Scientist: The target is the HicB-like antitoxin of toxin-antitoxin system domain-containing protein, from bacteria: MLQYHVGFYMPRGEDRMVVAEVLDFPGVVSQGFDLADARAMIASALEDMAESYLEGGRPLPPPSATATDPEADLVELIPLSVATGVMRPDPARPTSTKR

The starting binder is a nanobody, numbered sequentially along its chain: EVQLVESGGGLVQPGGSLRLSCAASGRISSFVAMAWYRQAPGKGRELVAGIYVNGYITYADSVKGRFTISRDNAKNTLYLQMNSLRPEDTAVYYCVAYYWPEGGTRRNLRAVREYWGQGTLVTVSS

Predicted complex (target, then binder):
């Protein structure tokens, strides 16, 4: 089980959404109308990106023990379970953010 | 570059139903989320329901179990089915699309762009 660092950025001023970014997995970002939504969305985005990497034969970026961002309002660890060869998102959910 | 046009508002009795539609033009597949907001006279705008590009859905507590948000990708249309309407649901309802900037970097992701429709009036009254 890999663990990545997620930074959360609460809305300020006229911003309306919480932003989430996986600090040690470049390109994994998401948003939500509140923190709970942002947590769910970034978890889904991480799984989709990891699946895309594995389907493309790419190794996952190694998690960084020193990943941080002083501008983040909250940093949490999020687990990623990797099943060799067959990781599927929930089939009831529509299009993912895969690249 | 995205236009949103709401329809389906009107006058309805308490306990009645309405279905709001929001026709979108432009590239719907690039949106982060779409949502319905409402604004009662003299009040601020409040989130009613949202649907994310991956299909995750959220509702305001005041409408859970009564309202259903959905999206028809083939028609580029967002819907709000409103059942068991109450006088306090009276408001202008706005369709909103949230869109992140091209070439998204960590800094750019906090500047989510918003596109608002003109609004459609819903009046719930005897």

Colleague: Every structure and outcome here is a computed view of the interface, not a laboratory measurement.

Scientist: The first variant combines A35I and Y56W. Binder A35, in CDR1, rests against target F33, while Y56, in CDR2, lies on the target's helical D37, A40 and M41. Is the nanobody predicted to bind better?

Colleague: No, worse, so the starting design remains the reference. The variant has no reliable pose from which to read contacts. Both replacements are bigger and may crowd the interface, but their effects can't be separated.

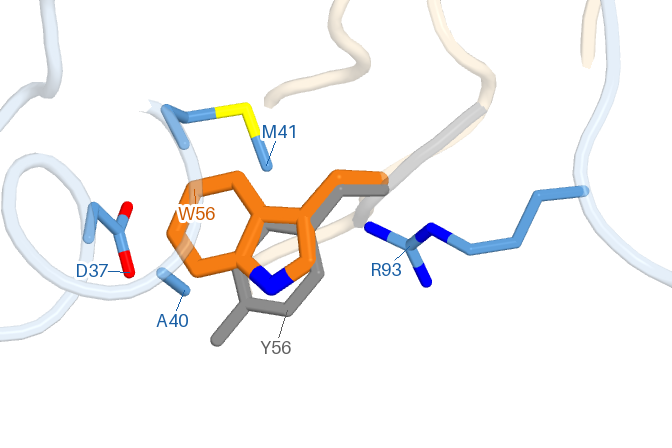
Y56W, overlaid on the reference pose, with the old side chain gray, the new one orange, and target D37, A40, M41 and R93 blue. Throughout, dashed lines are the polar contacts of just the one model drawn; the text follows the consensus of the predictions, so the two can differ.

Scientist: Next come G55V and R110Q. Binder G55, in CDR2, makes no consistent contact, while R110, in CDR3, touches target Y9 and V19 and forms a salt bridge with E71. Does predicted affinity rise or fall?

Colleague: It falls, and the binder's placement becomes uncertain. Glutamine cannot keep the salt bridge, and valine may strain a backbone suited to glycine. Either could be responsible.

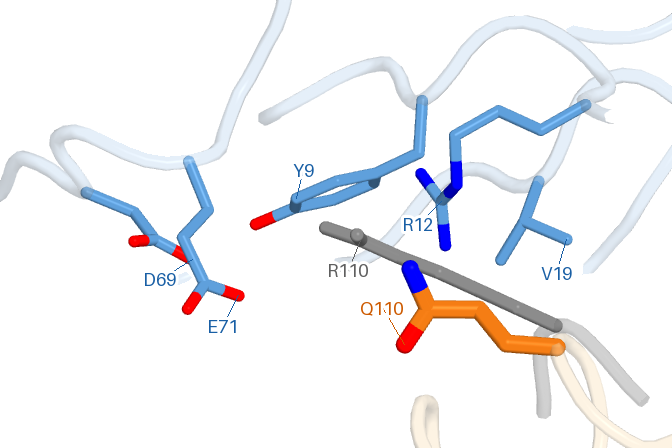
R110Q beside target Y9, R12, V19, D69 and E71.

Scientist: Is V53S with Y56E a predicted upgrade for binding? In CDR2, V53 has no regular partner, and Y56 covers target D37, A40 and M41.

Colleague: No, it's a predicted downgrade, without a dependable pose. Glutamate would bring negative charge near target D37 and cover the nonpolar A40 and M41 poorly, though V53S may contribute too.

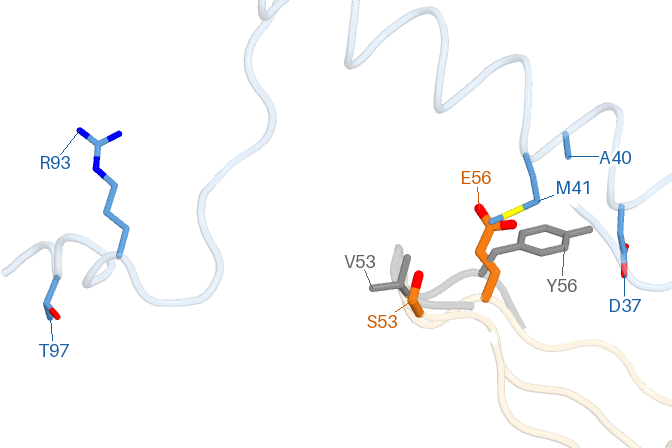
Y56E and V53S with target D37, A40, M41, R93 and T97.

Scientist: Binder Y52, in CDR2, sits against target G32, F33, D37 and M41, hydrogen bonding to D37 and the F33 backbone. Is binding expected to improve with Y52H?

Colleague: Yes, predicted binding is better, and this becomes the reference. H52 hydrogen bonds to target Q31 and D37 and still touches F33 and M41. Binder Y98 gains contact with target R16, while binder Y56 leaves target D37. The smaller ring, whose nitrogens can donate or accept hydrogen bonds, probably fits better between those polar partners.

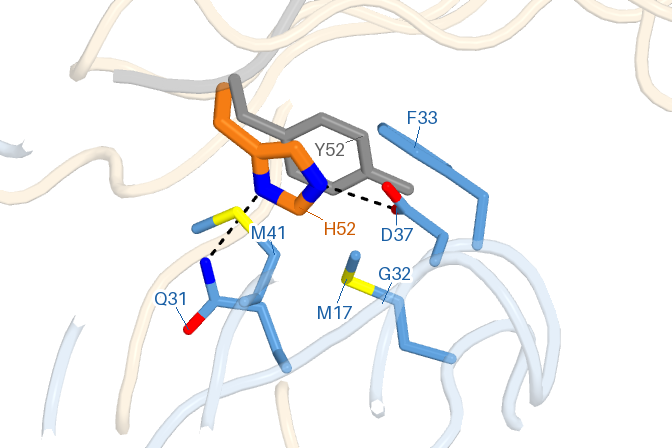
Y52H among target M17, Q31, G32, F33, D37 and M41.

Scientist: In CDR3, Y98 lies against target R16, M17 and F33, and L109 only grazes target V19 and V29. Does the Y98F and L109P variant gain or lose predicted affinity?

Colleague: It gains a great deal, and both mutations enter the reference. F98 keeps the same partners and P109 has no lasting contact, so the contacts don't explain the gain. Removing the hydroxyl may suit the greasy target M17 and F33, or proline may stiffen the loop favorably.

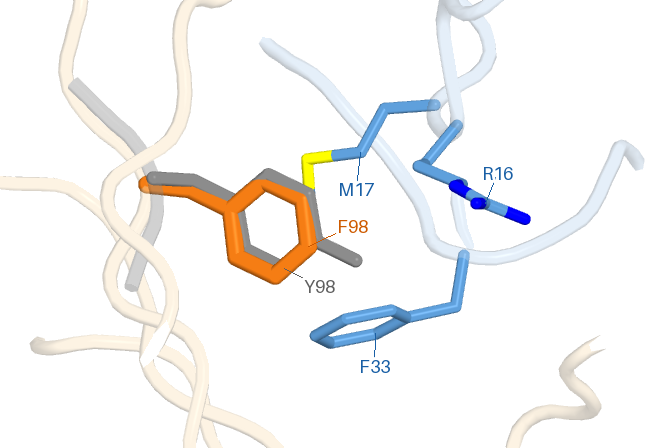
Y98F against target R16, M17 and F33.

Scientist: Is N54S with F98Q an upgrade in modelled binding? Binder N54, in CDR2, touches target M41, and binder F98 meets target R16, M17 and F33.

Colleague: No, it's a large downgrade. S54 only brushes target M41, Q98 retains just target M17, and binder H52 no longer nestles against target Q31. Swapping an aromatic ring for a polar amide on a hydrophobic patch is a plausible cause, although the serine could share the blame.

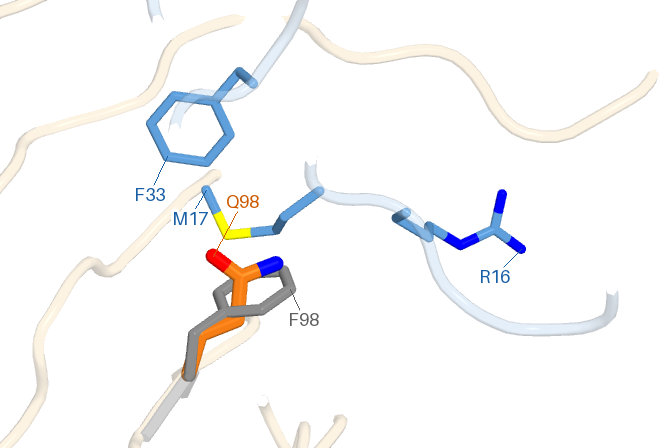
F98Q with target R16, M17 and F33.

Scientist: Binder A35 still touches target F33. Does A35M alone give better predicted binding?

Colleague: No, far worse, and no trustworthy pose emerges. The space beside target F33 seems to admit a methyl group and little more, which would also fit the earlier variant containing A35I.

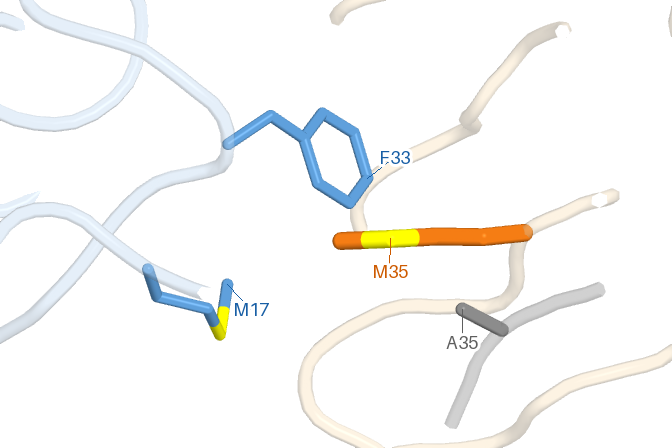
A35M near target M17 and F33.

Scientist: Consider N54F, T58L and E114A together. Binder N54 touches target M41; T58, in CDR2, touches target F33 and hydrogen bonds to D37; and E114, in CDR3, rests on target R16. Is affinity predicted to be gained or lost?

Colleague: Lost. F54 meets target T97 instead, L58 lies against target D37 without a hydrogen bond, and A114 has no stable partner. Binder A33 picks up target M17, but binder H52 loses target Q31 and its close packing with D37. Removing polar partners for target D37 and R16 may be costly, though no mutation is isolated.

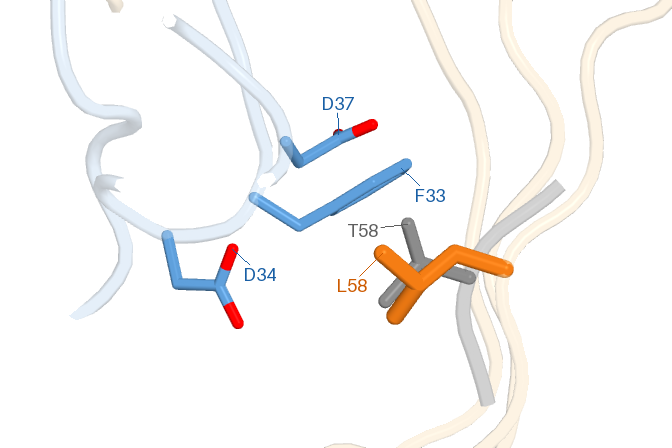
T58L beside target F33, D34 and D37.

Scientist: Binder H52 hydrogen bonds to target Q31 and D37 and touches F33 and M41. Is H52D a predicted upgrade?

Colleague: No, it's a downgrade. D52 keeps target M41 but sits near the similarly negative D37. The binder shifts: its Y56 trades target M41 for D37 and a hydrogen bond to D34, its T58 loses the bond to target D37, and its V112 leaves target M17. Charge repulsion probably drives the rearrangement.

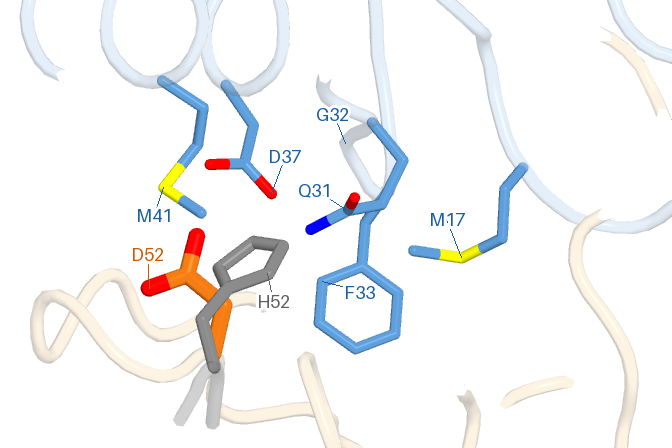
H52D among target M17, Q31, G32, F33, D37 and M41.

Scientist: Is binding expected to be better with H52W, F98M and R110Y? Binder H52 bridges target Q31 and D37, binder F98 covers target R16, M17 and F33, and binder R110 has no persistent contact in this reference.

Colleague: No, the prediction is far worse, with no credible placement. Tryptophan may be too large for the histidine's site, and methionine lacks phenylalanine's flat face, but any of the mutations could contribute.

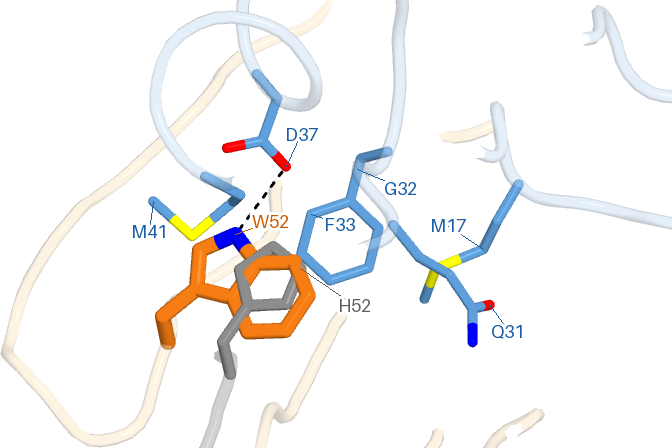
H52W with target M17, Q31, G32, F33, D37 and M41.

Scientist: Binder Y56 now rests on target A40 and M41. Does Y56M gain or lose computed affinity?

Colleague: Neither, so the reference keeps tyrosine. M56 touches the same target residues, suggesting that nonpolar cover of this helix matters more than the ring or hydroxyl.

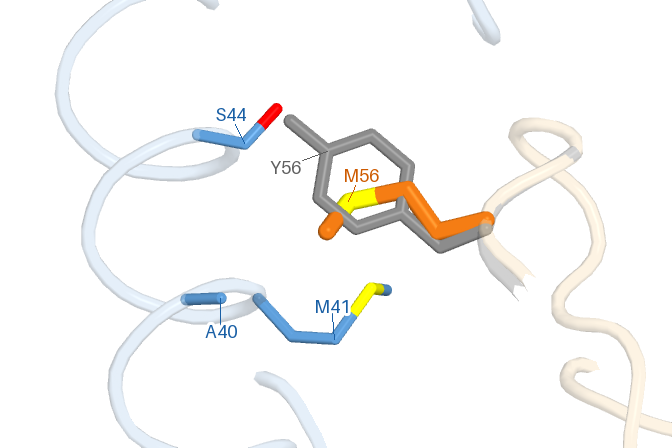
Y56M beside target A40, M41 and S44.

Scientist: Binder V32, in CDR1, leans on target Q31. Is V32G an upgrade for predicted binding?

Colleague: No, it's a downgrade. The glycine loses that contact, and binder H52 also lets go of target Q31. Binder W100 moves from target V19 to M17 and Q31, and binder T58 settles against target D37, apparently without compensating. Valine may help hold target Q31 where the histidine can reach it.

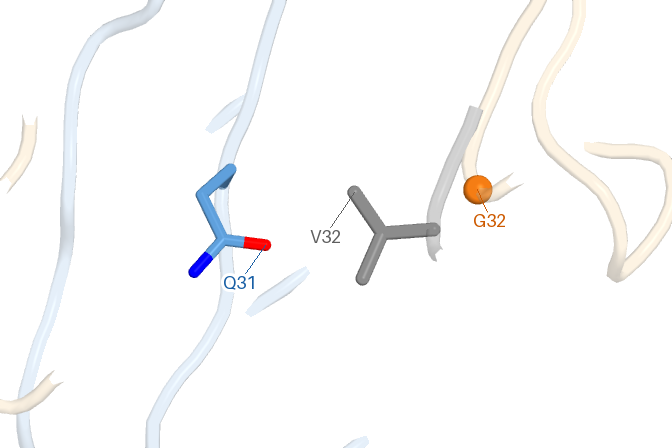
V32G next to target Q31.

Scientist: Binder G50, in CDR2, just skims target F33, and binder R110 still lacks a regular partner. Does modelled binding improve with G50L and R110L?

Colleague: No, it's far worse, and the pose is unresolved. Leucine at binder position 50 may take up room that target F33 needs. Losing the arginine's charge near an acidic part of the target could also matter.

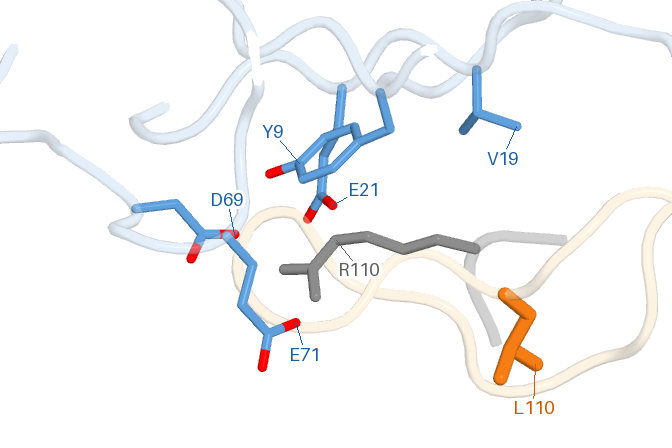
R110L, overlaid on the reference pose, with target Y9, V19, E21, D69 and E71.

Scientist: Binder E114 lies against target R16. Does E114R raise or lower predicted affinity?

Colleague: It lowers it sharply. R114 touches target E14 and D15, hydrogen bonding to the E14 backbone, and the pose moves. Binder W116 leaves target R16, and binder H52 loses its bond to target Q31. Binder P109 reaches target V19, and binder R45 escapes the like charge of target R16, but binder R110 approaches target R12. The reversed charge probably disfavors sitting beside target R16 and unsettles the wider interface.

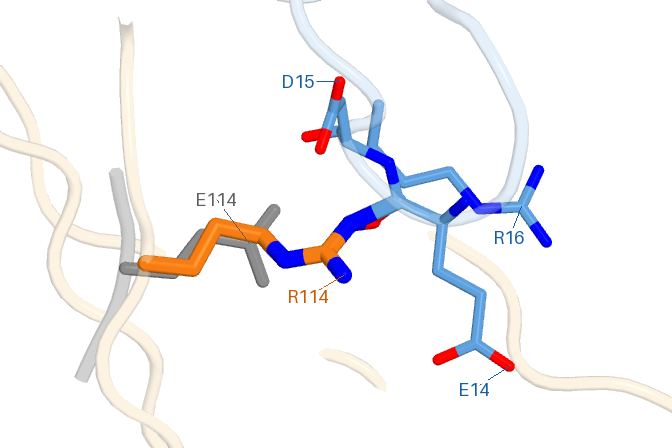
E114R with target E14, D15 and R16.

Scientist: Is G50V alone a predicted upgrade, given the binder glycine's light contact with target F33?

Colleague: No, it's a steep downgrade, and the binder can't be placed reliably. As with the variant containing G50L, the likely problem is bulk: glycine seems to leave a hollow for the target's ring.

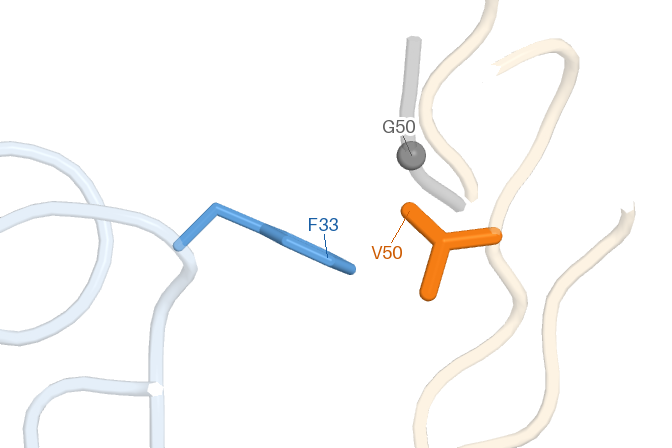
G50V beside target F33.

Scientist: Binder T58 touches target F33 and hydrogen bonds to D37, while N108 and A111, in CDR3, have no consistent partners. Is predicted binding better with T58N, N108G and A111S?

Colleague: Yes, better, and all three join the reference. N58 lies against target F33 and D37 without the threonine's hydrogen bond, G108 stays unengaged, and S111 hydrogen bonds to target D15. Binder R110 gains target V19, while binder F98 loses target R16. The serine's new bond or glycine's flexibility may help seat CDR3, but the credit belongs to the set.

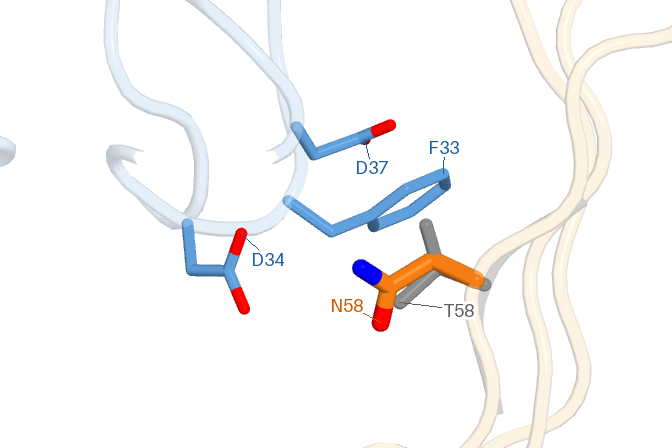
T58N with target F33, D34 and D37.

Scientist: Which design is best overall?

Colleague: That last variant, carrying Y52H, T58N, Y98F, N108G, L109P and A111S. It is predicted to bind far better than the start, with a confidently modelled interface. Its sequence is: EVQLVESGGGLVQPGGSLRLSCAASGRISSFVAMAWYRQAPGKGRELVAGIHVNGYINYADSVKGRFTISRDNAKNTLYLQMNSLRPEDTAVYYCVAFYWPEGGTRRGPRSVREYWGQGTLVTVSS

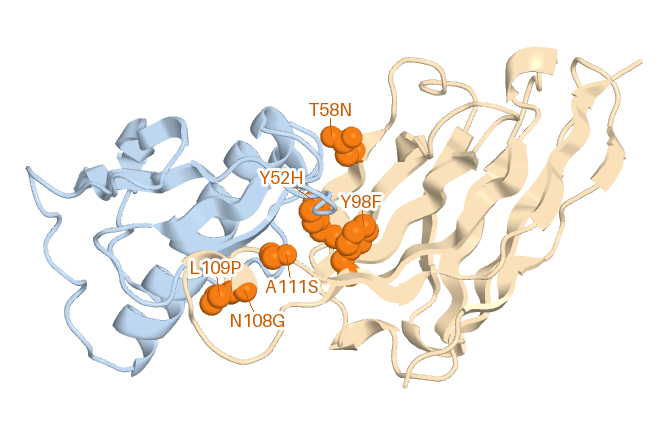
The final complex, with the target pale blue, the binder pale orange and the side chains that differ from the start as orange spheres.

Scientist: What does this target want from a binder?

Colleague: The predictions favor a snug nonpolar pocket around target F33, lined by binder A33, A35, L47 and F98, with G50 leaving room. On the target's helix, they favor binder H52 linking D37 to the neighboring strand's Q31, with binder V32 supporting that glutamine. Either tyrosine or methionine at binder position 56 covers target A40 and M41, and the best design has compact polar side chains at 54 and 58.

Around that core, they favor complementary charges and hydrogen bonds. In the final model, binder E114 pairs with target R16, binder S111 bonds to target D15, and binder R110 forms salt bridges with target E21, D69 and E71. The support for binder N54, N58, F98, G108, P109, R110 and S111 comes only from combined mutations, so their individual worth is less certain.

On the binder, the predictions argue most clearly against added bulk at 35 or 50, a negative charge at 52, a positive charge at 114, and removing the side chain at 32.